Engineer: The target is a carrier domain-containing protein from Burkholderia: MKLDQQQIETKVRTFMVDDMVKEEVRNVAPMDQLDLDSLDQTELRIFLEEEYGVSFDEGGVISPFASIHDIVAFVLSRAPVSQ

The starting nanobody, numbered sequentially along the chain, is: QVQLQESGGGLVQAGGSLRLSCAASGRTSSIYAIGWFRQAPGKEREFVAAITSLAGRTKYVDSVKGRFTISRDNSKNTVYLEMNSLKPEDTAVYYCGAATRPRGGVSEPDKYDYWGQGTQVTVSS

Folding the sequences together gives this model.
Amino acid sequence: MKLDQQQIETKVRTFMVDDMVKEEVRNVAPMDQLDLDSLDQTELRIFLEEEYGVSFDEGGVISPFASIHDIVAFVLSRAPVSQ
Amino acid sequence: QVQLQESGGGLVQAGGSLRLSCAASGRTSSIYAIGWFRQAPGKEREFVAAITSLAGRTKYVDSVKGRFTISRDNSKNTVYLEMNSLKPEDTAVYYCGAATRPRGGVSEPDKYDYWGQGTQVTVSS
């Protein structure tokens, strides 16, 4: 798996715009705050698990995603290297 | 496996209405999204509308917004496409597809794993 910040950001935006129908995300700045409810967070988690193999069942508290930057940073920090 | 069967197509005059159905059977619990696509002769398959299973989010191509409505009836494992104010350019074979994974790009035909056989919609001027 090739992990590049821009590629991750593009896939995340596509999912949020297309699948979650959040048109406003198309041009949001990566640091801008997103208004994501609990269902949104669940859908994002499932997508990230499927696409990048990240895990959310570790024992620590994981804060809800608040921005594109938060999502991309999480993927870069948690994705398995050799999947 | 998932099987899909479209129905409800036909011939209608411009300005008329049709309601398409996409009946799903088999492992329907694995369906992440149902999408409607259409293909006119000599053209590529075009996205029309989609509905996701978890949140029931609906997405439409701009050319059908306000005229077409996608909906689902979970008790019948059926997704509907209500088409109003039909125009000759809506003439096409309409296909429903099922995506089984949330890969992003619900408007892209490459993201769909199962397809129905199609139903013809013809809109006369």

Analyst: Every structure and binding outcome here is computed, and none is measured.

Engineer: The first trial is I34V/V106I. Is the result a stronger or weaker binder?

Analyst: Neither; predicted binding is comparable, so the starting design remains the template, our best so far. Binder position 34, in CDR1, has no lasting target contact either way. In CDR3, Ile106 keeps valine's backbone hydrogen bond and side-chain contact with target Asp19 and also reaches Asp18, without evident benefit.

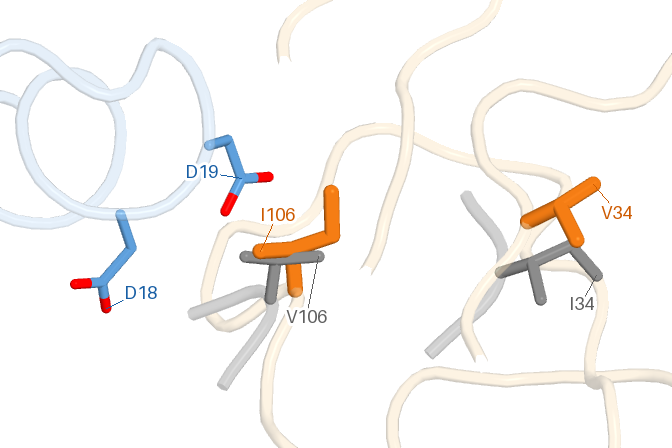
I34V/V106I near target Asp18 and Asp19, with old side chains gray, new ones orange and target residues blue. Only one of the repeated predictions is pictured each time, with dashes for its possible hydrogen bonds; the text counts only contacts that most of the models share.

Engineer: Would R57F/G105H compromise the hold on the target?

Analyst: Yes, severely in the prediction, which finds no reliable binding arrangement. The binder's Arg57, in CDR2, forms salt bridges with target Asp40 and Glu43 and a hydrogen bond to Met20's backbone. Phenylalanine can supply neither. Histidine adds bulk where the binder's Gly105 backbone bonds to target Asp19. Either mutation could be responsible.

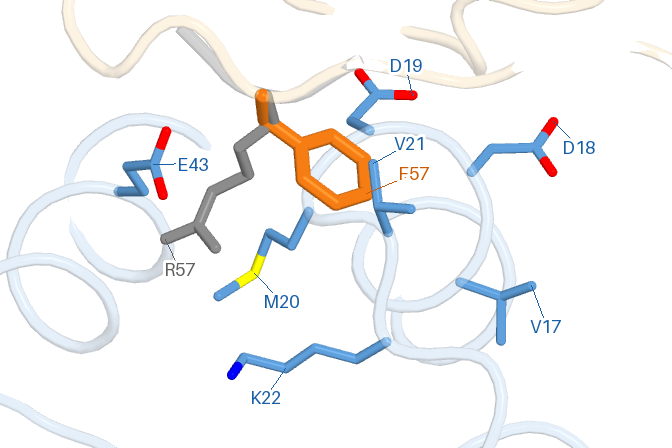
R57F overlaid on the template's pose, near target Met20, Lys22 and Glu43.

Engineer: Does G104S hurt binding?

Analyst: Yes, predicted binding falls sharply, and the model cannot place the binder confidently. The binder's Gly104 hydrogen-bonds to target Asp19 through its backbone. Even a small side chain may crowd this spot or disfavor a bend that glycine permits.

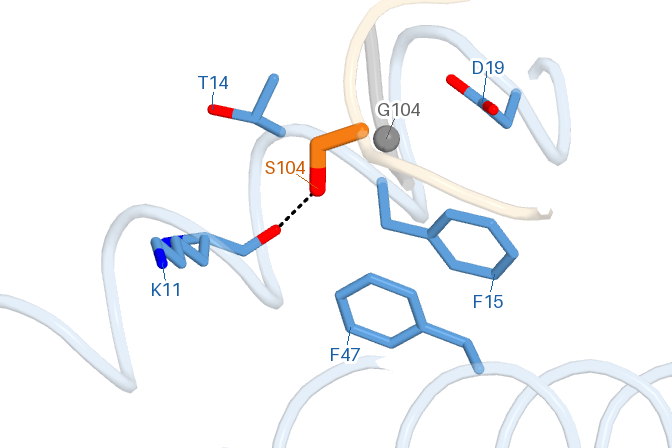
G104S beside target Thr14, Phe15, Asp19 and Phe47.

Engineer: Is L54P/R57E a favorable change?

Analyst: No, it is predicted to be very unfavorable, with no dependable pose. The binder's Leu54 rests against target Glu43, and proline could distort that part of CDR2. Glutamate at 57 would face target Asp40 and Glu43 with like charge. Both explanations are plausible.

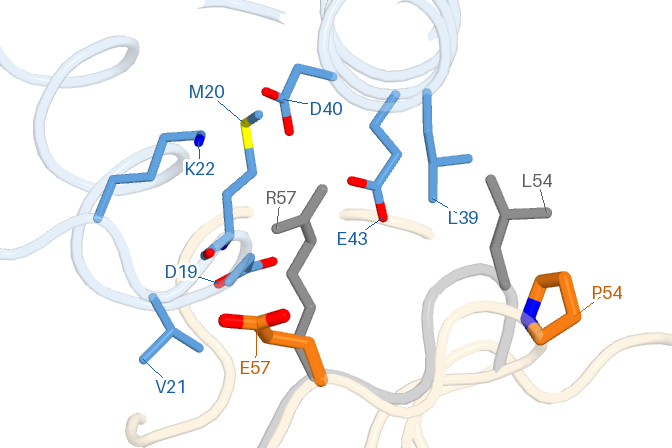
L54P/R57E superimposed on the template's pose, near target Leu39, Asp40 and Glu43.

Engineer: Is the interaction likely to be reinforced by S107W?

Analyst: No, it is expected to be undermined. The binder's Ser107 only grazes target Asp18, whereas tryptophan lies against it. Binder Leu54 and Pro102 gain contact with target Thr42 and Ile46, and binder Glu108 moves away from the like-charged Asp18. These shifts look helpful, so the contacts don't explain the loss.

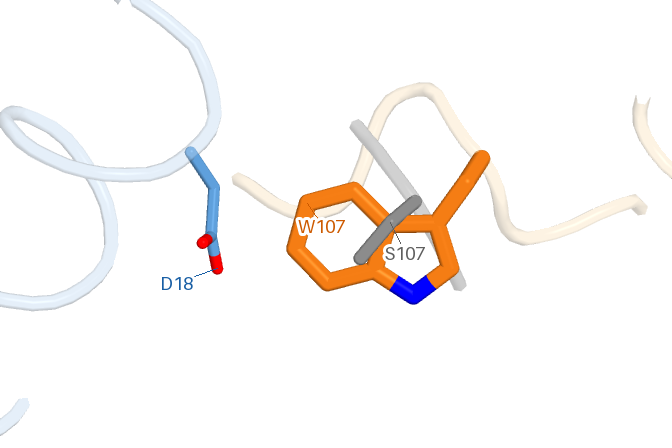
S107W next to target Asp18.

Engineer: With Y32V, is the binder stronger or weaker?

Analyst: Much weaker by prediction, and its placement becomes uncertain. The binder's Tyr32, in CDR1, touches target Asp19 and hydrogen-bonds to it. Valine is shorter and has no hydroxyl, so it probably loses both interactions.

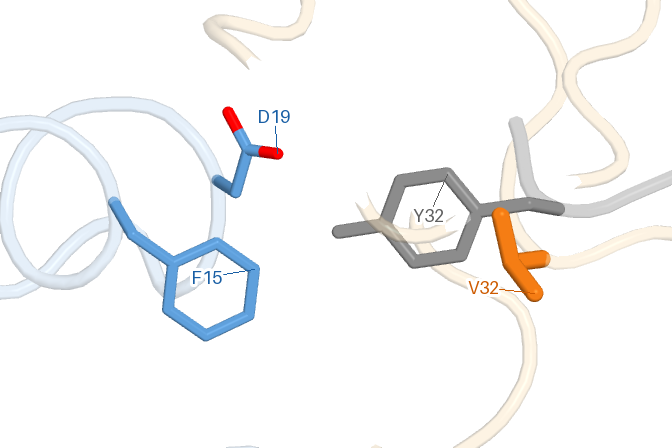
Y32V near target Phe15 and Asp19.

Engineer: Would P102E/R103L loosen the hold?

Analyst: Yes, the modelled hold weakens drastically, leaving no credible pose. The binder's Pro102 lies against target Glu50, while its Arg103 brushes Phe47 and Glu51. Adding a negative charge and removing a positive one could each be costly beside those glutamates.

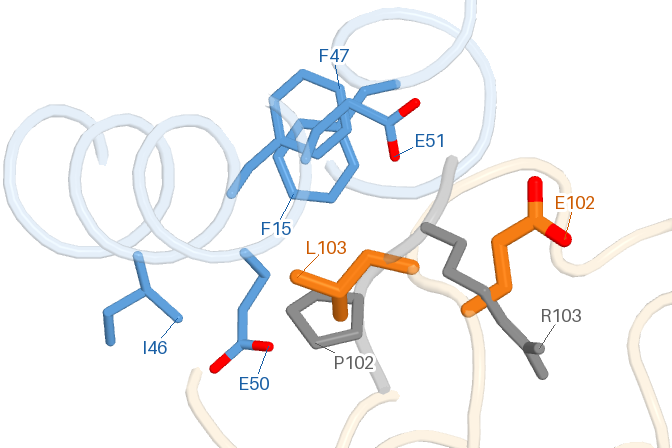
P102E/R103L near target Ile46, Phe47, Glu50 and Glu51.

Engineer: Does V106N harm binding?

Analyst: Yes, computed binding declines. Asparagine keeps valine's contacts with target Asp19 and adds a hydrogen bond, but binder Lys59 stops nestling against target Asp18. Since isoleucine was tolerated in the first trial, position 106 may prefer a nonpolar side chain. An extra hydrogen bond need not repay the cost of pulling a polar group out of water.

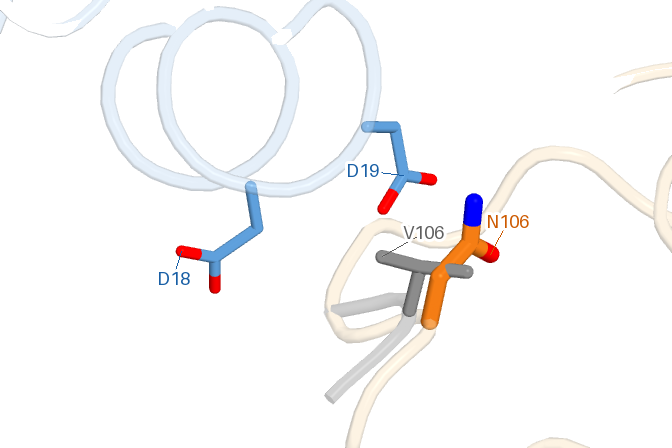
V106N beside target Asp18 and Asp19.

Engineer: Would you call T58S favorable?

Analyst: Yes, it is predicted to improve binding, and this variant becomes the template. Threonine and serine at this CDR2 position both just skim target Val21, so the contacts leave the gain unexplained.

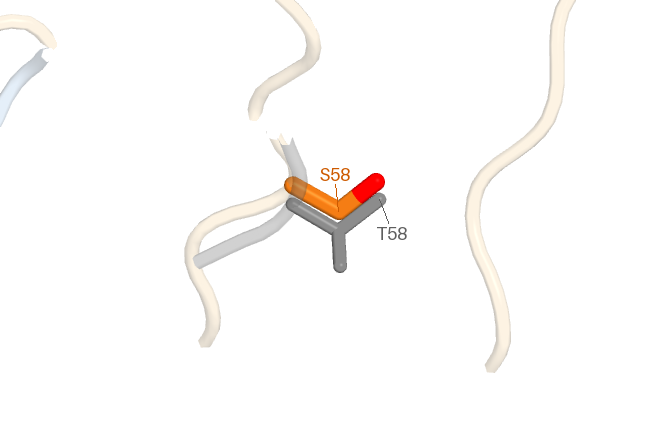
T58S, with no target residue close enough to be drawn.

Engineer: Is A55D likely to strengthen the interaction?

Analyst: No, the prediction is far weaker, without a trustworthy pose. The binder's Ala55, in CDR2, sits against target Leu39. Aspartate would press a charge onto that hydrophobic side chain, near the acidic Glu43, which probably explains the loss.

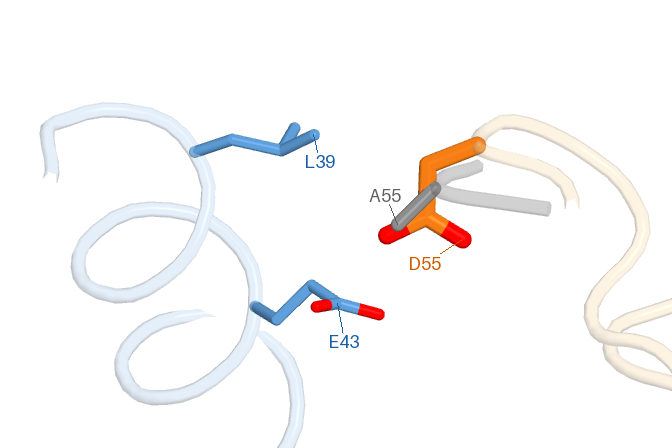
A55D laid over the template's pose, near target Leu39 and Glu43.

Engineer: Does R57E/R101K give a stronger or weaker binder?

Analyst: A far weaker one is predicted, with no settled placement. In this template the binder's Arg101, in CDR3, forms a salt bridge with target Glu50. Lysine keeps that positive charge, whereas R57E reverses the charge facing target Asp40 and Glu43. The reversal is the likelier cause, though it is not tested alone.

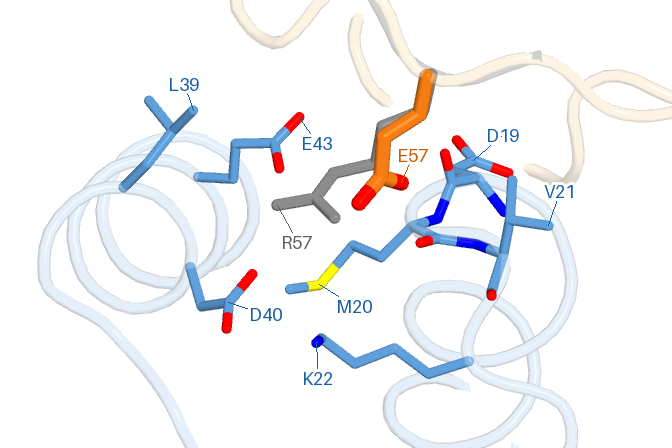
R57E overlaid on the template's pose, near target Met20, Asp40 and Glu43.

Engineer: Would P102N compromise the hold?

Analyst: Yes, the predicted hold slackens. The binder's proline leans on target Ile46 and Glu50, while asparagine meets Phe15 and Phe47 instead. Binder Arg103 gains a salt bridge to target Glu51, but binder Arg101 loses its close fit against Glu50, and binder Val106 and Ser107 lose contacts with target Asp18. Proline's rigid ring may hold the whole loop in position.

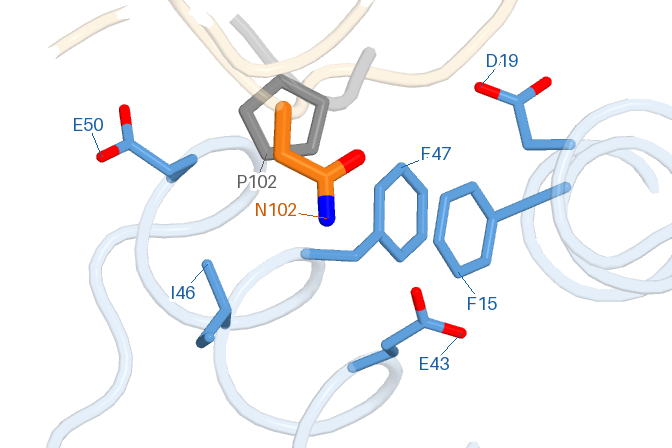
P102N among target Phe15, Ile46, Phe47 and Glu50.

Engineer: Does P102S/G104D hurt binding?

Analyst: Yes, badly in the model, which yields no convincing arrangement. Serine removes the binder's proline ring from target Ile46 and Glu50. The binder's Gly104 now lightly touches target Thr14, Phe15, Asp19 and Phe47, so aspartate would bring bulk and like charge beside Asp19. Both positions have already proved sensitive alone.

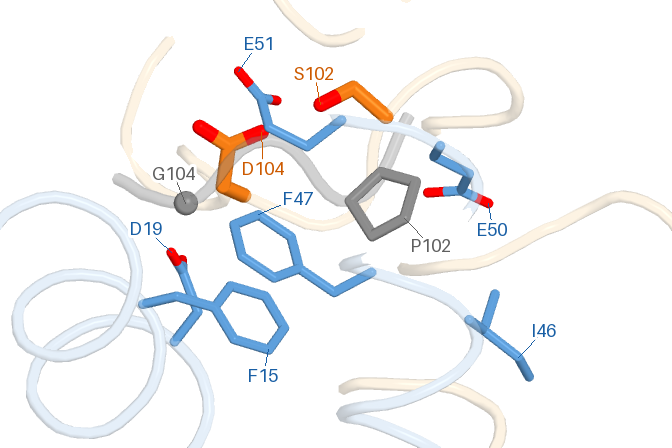
P102S/G104D near target Phe15, Asp19, Ile46 and Glu50.

Engineer: Is G105P a favorable change?

Analyst: No, it is computed to be highly unfavorable, and the pose is unresolved. The binder's Gly105 makes a backbone hydrogen bond to target Asp19. Proline has no backbone NH to donate and restricts the loop's shape, so it probably breaks that bond.

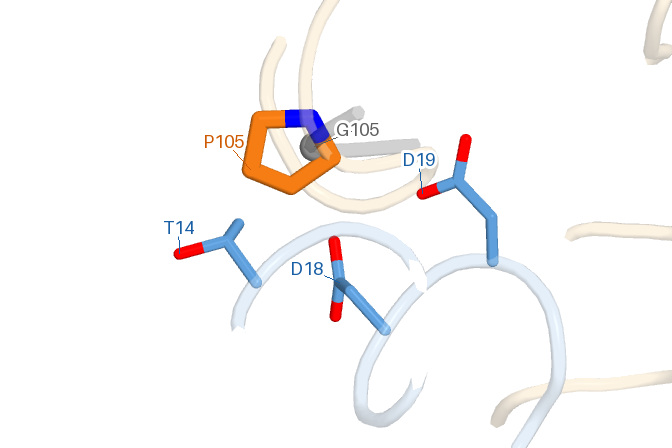
G105P superimposed on the template's pose, near target Thr14, Asp18 and Asp19.

Engineer: Is the interaction likely to be reinforced by S58M/S107V?

Analyst: Yes, greatly according to the prediction, and this becomes the template. The binder's Met58, like serine, only grazes target Val21. At 107, serine's hydrogen bonds to target Asp18 give way to close contact from valine. Binder Arg57 gains contact with target Asp19 and loses its bond to Met20's backbone, but retains its salt bridges. Valine may fit where tryptophan was too bulky, yet neither mutation can be credited separately, and the contacts hardly explain so large a gain.

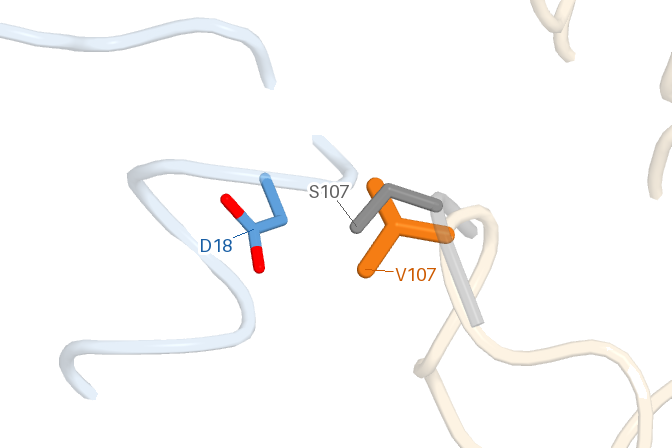
S107V beside target Asp18.

Engineer: With R57H, is the binder stronger or weaker?

Analyst: Far weaker, the prediction says. The binder's histidine still touches target Asp19 and Met20 and restores the bond to Met20's backbone, while binder Thr52, Leu54 and Lys59 gain contacts. However, the salt bridges to target Asp40 and Glu43 become ordinary hydrogen bonds. Histidine is mostly neutral, which suggests that positive charge matters more here than added contacts.

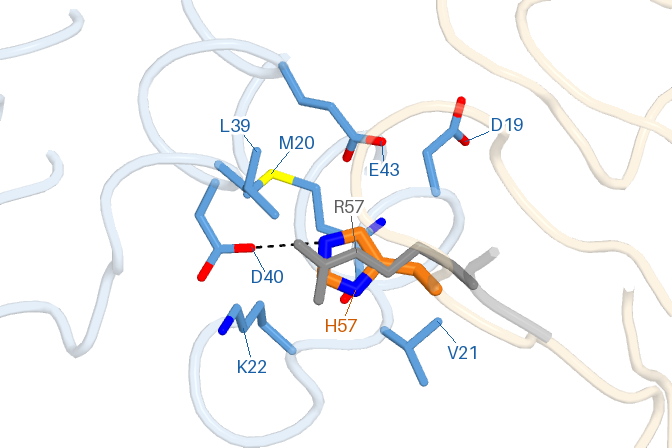
R57H near target Asp19, Met20, Asp40 and Glu43.

Engineer: Which design is best overall?

Analyst: The S58M/S107V variant, which is T58M/S107V relative to the start. It has a confidently modelled interface and is predicted to bind far better than the starting design.

Its sequence is: QVQLQESGGGLVQAGGSLRLSCAASGRTSSIYAIGWFRQAPGKEREFVAAITSLAGRMKYVDSVKGRFTISRDNSKNTVYLEMNSLKPEDTAVYYCGAATRPRGGVVEPDKYDYWGQGTQVTVSS

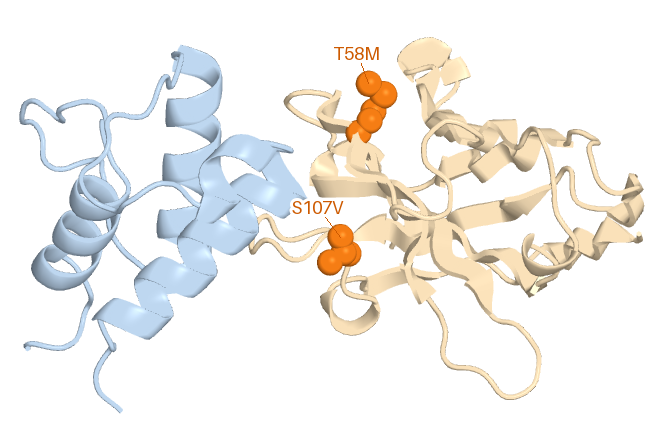
The final complex, with the target pale blue, the binder pale orange and side chains that differ from the start as orange spheres.

Engineer: What does this target want from a binder?

Analyst: The predictions favor positive side chains facing its acidic residues: binder Arg57 at target Asp40 and Glu43, Arg101 at Glu50, and Lys59 at Asp18. The evidence is strongest for Arg57; Lys59 is never varied. Target Asp19 favors hydrogen bonds from the binder's Tyr32 and the backbone of Gly105 and Val106, with glycine kept at 104.

Nonpolar binder residues complete the modelled fit: Leu54 and Ala55 against target Leu39, Pro102 against Ile46 and Glu50, and valine or isoleucine at 106. Met58 and Val107 are favored as a pair.

The predictions argue against acidic side chains at binder positions 55, 57, 102 and 104, though only A55D is tested alone. They also disfavor losing Arg57's charge, replacing Tyr32, Pro102 or either glycine, and placing asparagine at 106 or tryptophan at 107.